# Tuning a minibinder against a TPR-like helical surface

The surface this binder covers runs across neighboring helices of the MalT-like TPR region domain-containing protein from *Pelagomonas calceolata*. It mixes hydrophobic patches with threonines and asparagines that can form hydrogen bonds, plus a few charged side chains. The 81-residue minibinder lays two helices across it.

Target sequence: MLERALAIKERSYGREHTSVALTLGNLGNAYAINERAYGRDHPTVALTLTTLGCAYVDSGDHAKAREVMVRALAIFEREFGRDSTFVATTLTNLGIAYGYLGDQAKKRDMLERALPIQEREYGRDSTQVATTLQALGIPYGALGDHAKSREVLLRALAINEQRERAQPIRRPREGTTHAGARACDRSWFARSRSTSKRTGPIIPAQSRPRKFSPYFRARRHRRTSTLRQK

Starting binder sequence: MEVIVMTEEEKEKIKEEIRELLEEQIEYIQELVELIIKAKSGDIDEEEKERLREDILKMMKKILEINERLTQRLMEREIMS

Computed backbone of the complex, before any changes:
């Protein structure tokens, strides 16, 4: 009886822990192979580092998440410029890591940098912008800037309410674009600023509509990861 | 549905989606590694090199898409926590 109860708990609980350990192990191996094949500054290394950083955030090792994301950020800035969606995504993850590490000032700084990039690439009324504005409320409040905290939270709320009225049925990838993602992809491969460790010239694709969402209408379908190319 | 109590259900759905996205990422990353190993082998002709380059690019695009979605969900989880 006790053995079976422990096995059930371990299976449910251990599957989650085992999955995290396997995730970190596989990503670490991928990082090492990518680094050996292409060198430390190649975009494939940076992509692997950002994935590893996300896994570290998920598992609670925020110090390691910060470490690998700082490296990835430097590569993406050099290869794609400071205004690319690769940079914005990495800045957002750094903001999450700094928040958990207690550095609200750096969290604020990272998210403030990401926000204008997201606004340009996804639109001022996008889910990405709304979520980043909500997240900015945290460091502004913690740093005593309650007026800014209130301002960004109210703006995020307005975006979410506007999207609920305007988009009862969601189009994949926010409709207006992925224009930014496509531009960043071309810039990445052909960019004279970067060297030419060529990973190829191509553009990341778009998100897909999420089928089912509960919380905010504007965000309920983002799990569109399960839906592929339409 | 009442807008009131969805918070705990939303938290659980976000956690599950993060796990699913990470698992999907591992698959793409493993495929990327296999392609890189093949591309570094000495026994491939020019046509296979070009195919591998294209496959590597496709895999990088998929990884990037999932990274964006994963980042969004991680931030949403933080906001709700």
């Amino acid at each position: 009886m006790l053995e079976r109860a422990l096995a059930i708990k371990e299976r449910s609980y251990g599957r989650e822990h085992t999955s995290v350990a396997l995730t970190l192990g596989n990503l670490g191996n991928a990082y090492a192979i990518n680094e050996r094949a292409y060198g430390r500054d190649h975009p494939t290394v940076a992509l692997t580092l950002t994935t590893l950083g996300c896994a570290y955030v998920d598992s609670g090792d925020h110090a390691k998440a910060r470490e690998v994301m700082v490296r990835a950020l430097a590569i993406f800035e050099r290869e794609f410029g400071r205004d690319s969606t690769f940079v914005a995504t990495t800045l957002t993850n750094l903001g999450i890591a700094y928040g958990y590490l207690g550095d609200q000032a750096k969290k604020r700084d990272m998210l403030e940098r990401a926000l204008p990039i997201q606004e340009r690439e996804y639109g001022r009324d996008s889910t990405q912008v709304a979520t980043t504005l909500q997240a900015l409320g945290i460091p502004y409040g913690a740093l005593g800037d309650h007026a800014k905290s209130r301002e960004v939270l109210l703006r995020a709320l307005a975006i979410n309410e506007q999207r609920e009225r305007a988009q009862p049925i969601r189009r994949p990838r926010e409709g207006t674009t992925h224009a930014g993602a496509r531009a960043c992809d071309r810039s990445w491969f052909a960019r004279s600023r970067s060297t030419s460790k060529r990973t190829g010239p191509i553009i990341p694709a778009q998100s897909r509509p999420r089928k089912f969402s509960p919380y905010f209408r504007a965000r309920r379908h983002r799990r569109t990861s399960t839906l592929r190319q339409k | 549905m009442e807008v009131i109590v969805m918070t705990e259900e939303e938290k659980e759905k976000i956690k599950e989606e993060i796990r699913e996205l990470l698992e999907e990422q591992i698959e793409y990353i493993q495929e990327l590694v296999e392609l890189i190993i093949k591309a570094k082998s000495g026994d491939i002709d020019e046509e296979e090199k070009e195919r591998l380059r294209e496959d590597i690019l496709k895999m990088m695009k998929k990884i990037l898409e999932i990274n964006e979605r994963l980042t969004q969900r991680l931030m949403e989880r933080e906001i709700m926590s």

None of these binders has been made or tested; all structures and outcomes are computed. Each mutant is built on the best design so far, the incumbent, and compared with it.

## 1. Glutamate 68 to glutamine

Given glutamate 68 to glutamine, the model expects improved binding. On the binder's second helix, Glu68 only grazes the target's Thr89 and Tyr122, whereas Gln68 settles against Thr89. A neutral amide is plausibly easier to bury beside threonine than a charged carboxylate. The binder's pose also shifts, as it does in every mutant, so such explanations are tentative. This mutant becomes the incumbent.

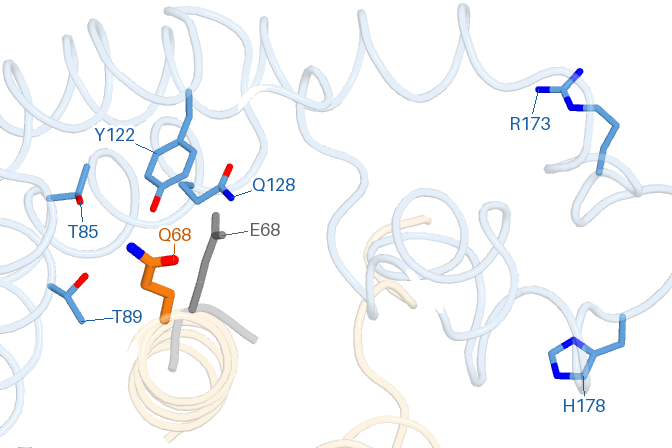
Glutamate 68 to glutamine, with the old side chain in gray, the new one in orange, and target residues including Thr89, Tyr122 and Gln128 in blue. These views use one predicted model apiece and draw its polar contacts as dashes; the discussion ignores those that don't recur across predictions.

## 2. Leucine 32 to glutamate, leucine 64 to arginine, asparagine 67 to tyrosine

Once these three mutations are introduced, predicted binding is neither tighter nor weaker. On the first helix, Leu32 rests on the target's Thr44, which Glu32 only brushes. On the second, Arg64 keeps leucine's contact with the target's Phe86. Tyr67 gives up asparagine's hydrogen bond to target Thr50, instead lying against Thr50, Cys54 and Thr89 and hydrogen bonding to Thr90.

The binder's Gln68 also loses its packing against Thr89. Gains and losses may cancel, and the incumbent stays.

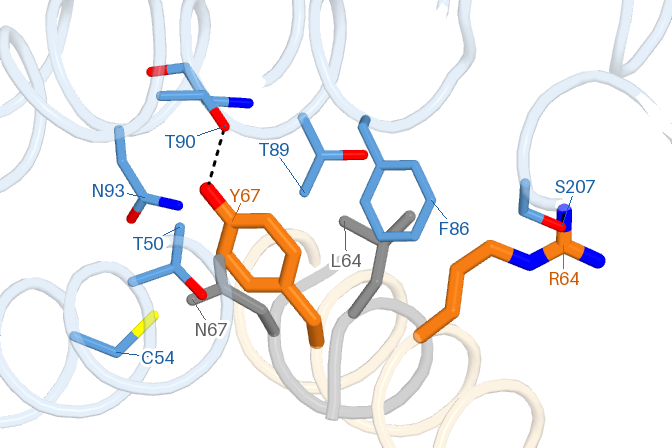
Asparagine 67 to tyrosine and leucine 64 to arginine, with target residues including Thr50, Cys54, Phe86 and Thr90.

## 3. Glutamate 31 to glutamine, lysine 62 to methionine, isoleucine 79 to methionine

Against the target, this triple mutant is predicted to perform on par with the incumbent. Binder positions 31 and 62 have no lasting contact before or after. Near the end of the second helix, Met79 keeps isoleucine's contacts with the target's Gln134 and Ala135 and trades Thr131 for Ile138. That looks like an even hydrophobic exchange, and none of the mutations is kept.

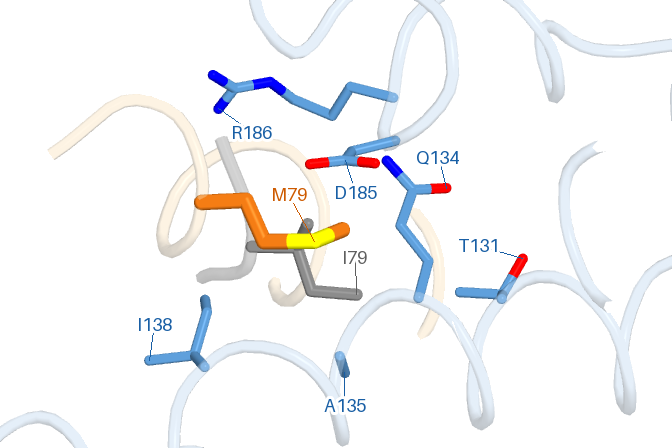
Isoleucine 79 to methionine, with target residues including Thr131, Gln134, Ala135 and Ile138.

## 4. Glutamate 23 to leucine, lysine 61 to asparagine, arginine 73 to lysine

The binder bearing these mutations is expected to stick about as well as the incumbent. Leu23 loses glutamate's faint touch on the target's Ser19, and position 73 stays out of contact. Asn61 reaches the target's Cys184 where lysine had no partner, but the set brings no evident benefit and is dropped.

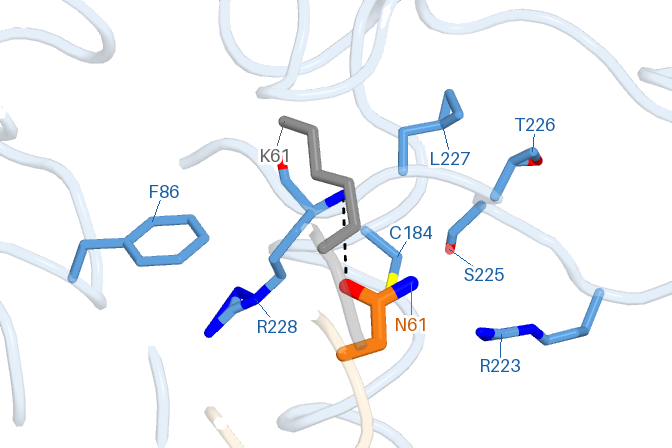
Lysine 61 to asparagine, with target residues including Phe86 and Cys184.

## 5. Lysine 13 to glutamine

For the lysine 13 to glutamine mutant, the computed strength of binding persists. Neither side chain engages the target steadily from this early part of the first helix, which probably explains why the charge is dispensable. The incumbent keeps Lys13.

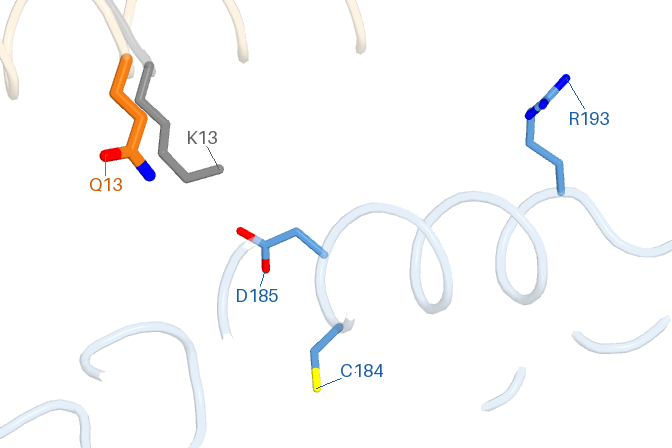
Lysine 13 to glutamine, with the target's Cys184, Asp185 and Arg193.

## 6. Valine 5 to leucine, lysine 62 to arginine, glutamate 76 to arginine

Given these three mutations, the model expects essentially unaltered binding. Position 5 remains off the interface, and Arg76 skims the target's Thr131 much as glutamate does. Arg62, unlike lysine, comes near the target's Arg222, a potentially repulsive pairing.

Elsewhere, the binder's Ile29, Ile37 and Asn67 gain contacts with the target's Thr48, Ile33 and Thr89, respectively. These may offset the like charges, but the incumbent is not displaced.

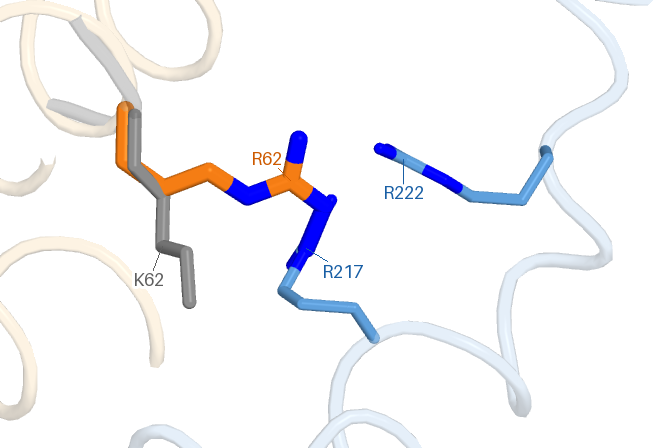
Lysine 62 to arginine, with the target's Arg217 and Arg222 and the old binder laid onto the new pose.

## 7. Isoleucine 4 to phenylalanine

Once isoleucine 4 becomes phenylalanine, the modelled binder is neither tighter nor weaker. Ile4, near the start of the chain, has no stable partner, and the larger ring only grazes the target's Gln134 and Asn160. It probably buries too little surface to matter, and the mutation is set aside.

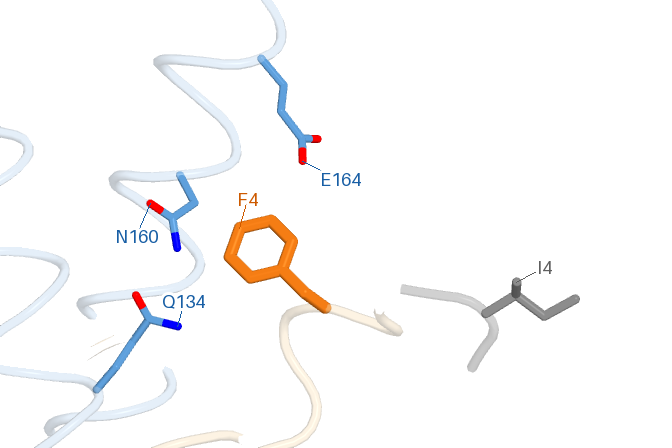
Isoleucine 4 to phenylalanine, overlaid in the new pose with the target's Gln134, Asn160 and Glu164.

## 8. Glutamate 2 to asparagine

The glutamate 2 to asparagine mutant performs level with the incumbent in the prediction. At the binder's tip, Glu2 makes no regular contact and Asn2 merely brushes the target's Leu157, apparently too lightly to help. Glu2 stays.

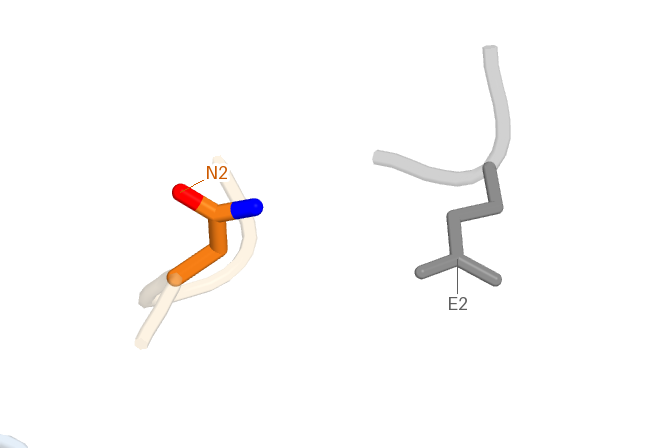
Glutamate 2 to asparagine, overlaid in the new pose, with no target residue near enough to draw.

## 9. Aspartate 55 to isoleucine

The binder bearing isoleucine in place of aspartate 55 is predicted to hold the target as well as the incumbent. This second-helix position goes from no steady contact to a glancing one with the target's Trp188, while the binder's Asn67 gains a hydrogen bond to target Asn93. Hydrophobic side chains generally pay off when buried, and this one seems to find no pocket. It is not carried forward.

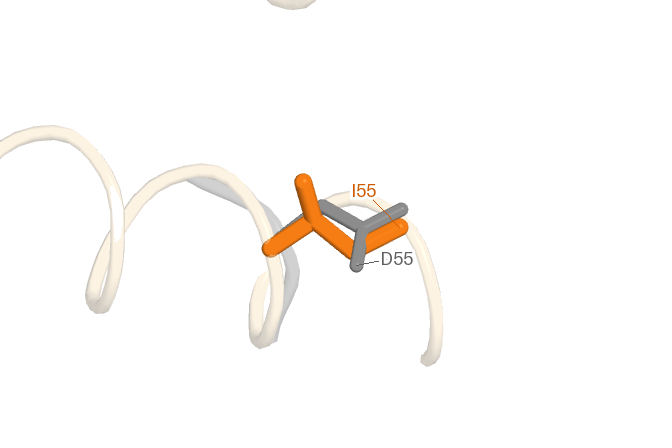
Aspartate 55 to isoleucine, overlaid in the new pose, with no target residue within drawing range.

## 10. Glutamate 23 to isoleucine

For the glutamate 23 to isoleucine mutant, predicted binding strength holds steady. Both side chains just reach the target's Ser19, and the binder's Ile37 picks up a contact with the target's Ile33. Together with the leucine in mutant 4, this suggests that position 23 has little hydrophobic surface to exploit. The incumbent stands.

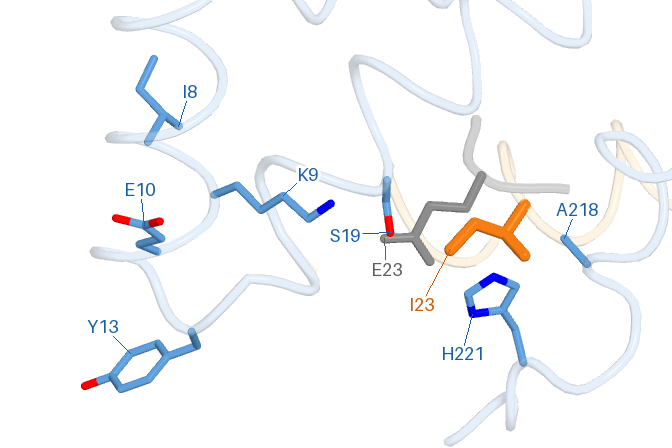
Glutamate 23 to isoleucine, with target residues including Tyr13 and Ser19.

## 11. Glutamate 76 to tyrosine

Given glutamate 76 to tyrosine, the model expects much the same binding. Glu76 lightly touches the target's Thr131 and Trp188, while the tyrosine finds no consistent partner. The binder's Asn67 moves its hydrogen bond from target Thr50 to Asn93 and leans on Thr89, seemingly an even trade. Glu76 is retained.

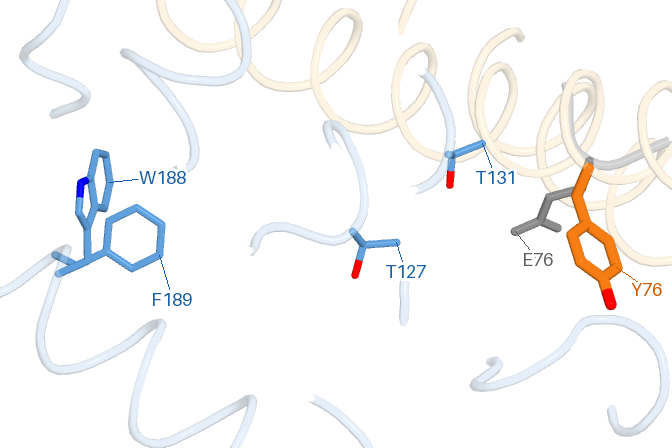
Glutamate 76 to tyrosine, with the target's Thr127, Thr131, Trp188 and Phe189.

## 12. Glutamate 10 to proline

Once proline replaces glutamate 10, computed binding neither tightens nor loosens. Proline can disrupt a helix, but neither residue holds a target contact here, which may explain the tolerance. The binder's Gln68 loses its packing on target Thr89 without evident cost, so that contact alone may not explain the first mutant's gain. The proline is not kept.

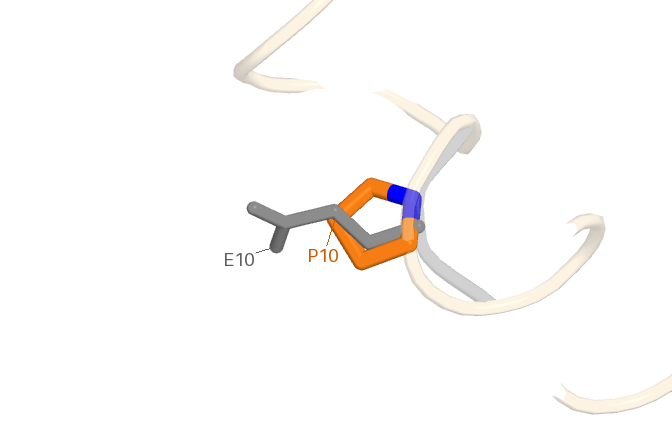
Glutamate 10 to proline, overlaid in the new pose, with no target residue close enough to show.

## 13. Isoleucine 4 to phenylalanine, isoleucine 36 to proline, glutamine 72 to alanine

Against the target, this triple mutant is predicted to perform better than the incumbent. Phe4 makes no lasting contact. Pro36, late in the first helix, rests on the target's Tyr38 just as isoleucine does. Ala72, on the second helix, surrenders glutamine's hydrogen bond and most of its contact with the target's Thr131.

The new interactions lie elsewhere. The backbone of the binder's Leu32 now hydrogen bonds to target Tyr38, and the binder's Leu22 and Ile29 meet the target's Thr23 and Thr48. In exchange, binder Leu22, Val33 and Lys40 lose their respective contacts with target Asp58, Ala30 and Ala37.

Proline lacks the backbone hydrogen that normally bonds to the carbonyl four residues earlier, so Pro36 may free Leu32's carbonyl for the tyrosine. That is only an inference: Phe4 alone is neutral in mutant 7, and neither Pro36 nor Ala72 is tried separately. All three pass into the new incumbent.

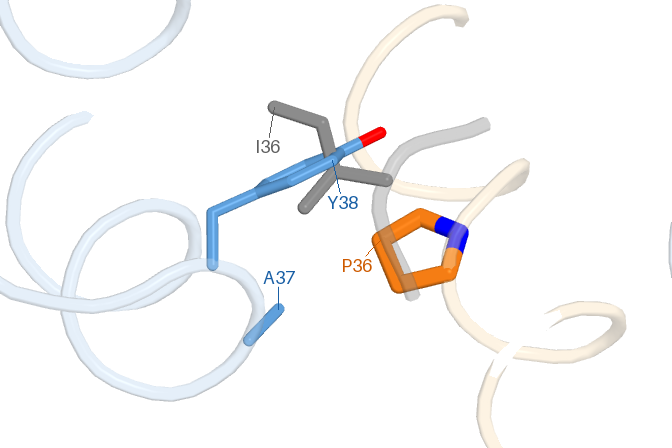
Isoleucine 36 to proline, overlaid in the new pose with the target's Ala37 and Tyr38.

## 14. Valine 33 to methionine

The binder bearing methionine in place of valine 33 is expected to stick as well as the new incumbent. From the first helix, valine lies against the target's Ile33 and Asn34, and methionine against its Ala30 and Ile33. The longer side chain seems to relocate the packing without improving it, so Val33 remains.

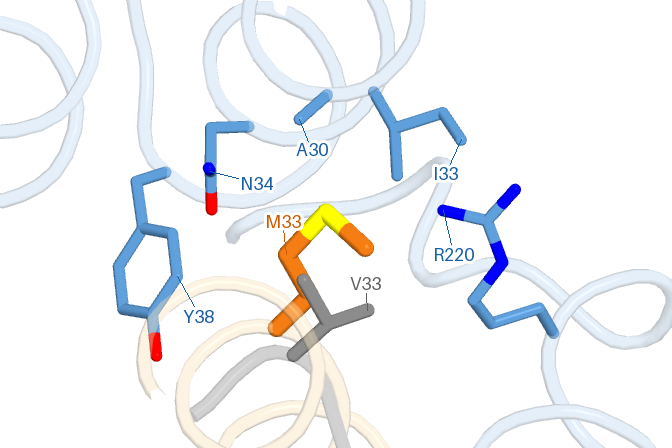
Valine 33 to methionine, overlaid in the new pose with target residues including Ala30, Ile33 and Asn34.

## 15. Glutamate 78 to glutamine

For the glutamate 78 to glutamine mutant, modelled binding strength is maintained. Glu78 forms a salt bridge with the target's Lys107 and sits against Tyr100 and Ile138. Gln78 keeps the Tyr100 contact, hydrogen bonds to Lys107, and engages the target's Ile96 through packing and a backbone hydrogen bond. These may compensate for the lost charge pair. The incumbent keeps Glu78.

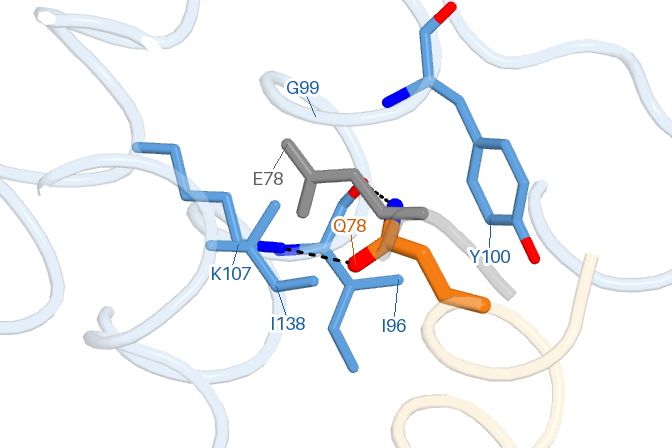
Glutamate 78 to glutamine, with target residues including Ile96, Tyr100, Lys107 and Ile138.

## 16. Glutamate 24 to lysine

Given glutamate 24 to lysine, the model expects no real change in binding. Neither side chain engages the target from this first-helix position, so the charge reversal probably goes unnoticed. It is not adopted.

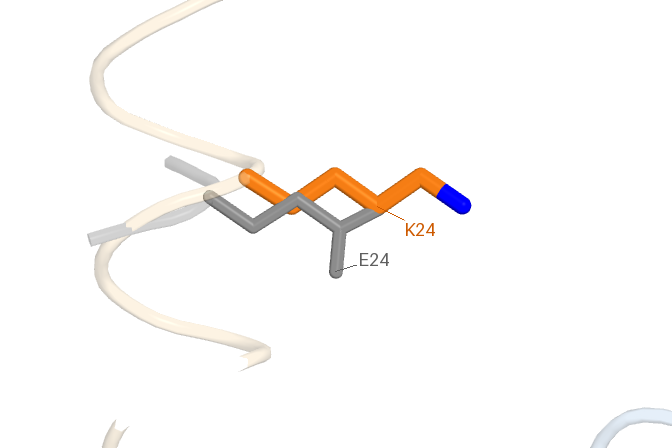
Glutamate 24 to lysine, with no target residue near enough to appear.

## What the target wants from a binder

The best design overall is mutant 13, which carries Phe4, Pro36, Gln68 and Ala72. It is predicted to bind better than the starting design, and its interface is modelled with confidence.

Final binder sequence: MEVFVMTEEEKEKIKEEIRELLEEQIEYIQELVELPIKAKSGDIDEEEKERLREDILKMMKKILEINQRLTARLMEREIMS

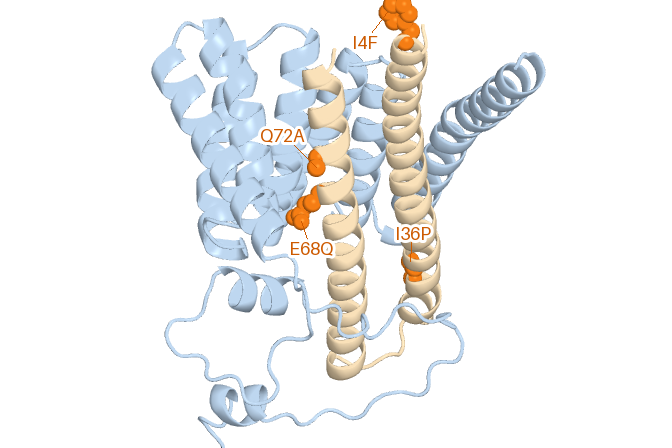
The whole final complex, with the target in pale blue, the binder in pale orange, and side chains that differ from the start as orange spheres.

The predictions favor a hydrophobic face on both binder helices. On the first, Leu22, Ile26, Ile29 and Val33 cover target residues including Ala55, Leu27, Thr51 and Ile33. On the second, Met60, Ile63 and Leu64 cover the patch around target Leu47 and Phe86, Leu70 and Leu74 meet target Cys54, and Met75 reaches target Ile96 and Ala135. Most of these positions are never varied, so their importance is inferred from structure.

Beside the target's polar residues, the predictions favor neutral hydrogen bonding groups. In the final complex, the binder's Gln68, the only mutation shown to help alone, bonds to target Thr89, Tyr122 and Gln128. Binder Gln25 bonds to target Thr51, and binder Asn67 and Thr71 to target Asn93. Pro36 beside the target's Tyr38 is favored in company with Phe4 and Ala72. The binder's Arg77 and Glu78 complement the target's Asp58 and Lys107, although glutamine serves about equally well at 78.

No mutant is predicted to bind clearly worse, so the cautions are modest: the predictions argue against returning to glutamate at 68, and against counting on added bulk or altered charge at positions that scarcely reach the target.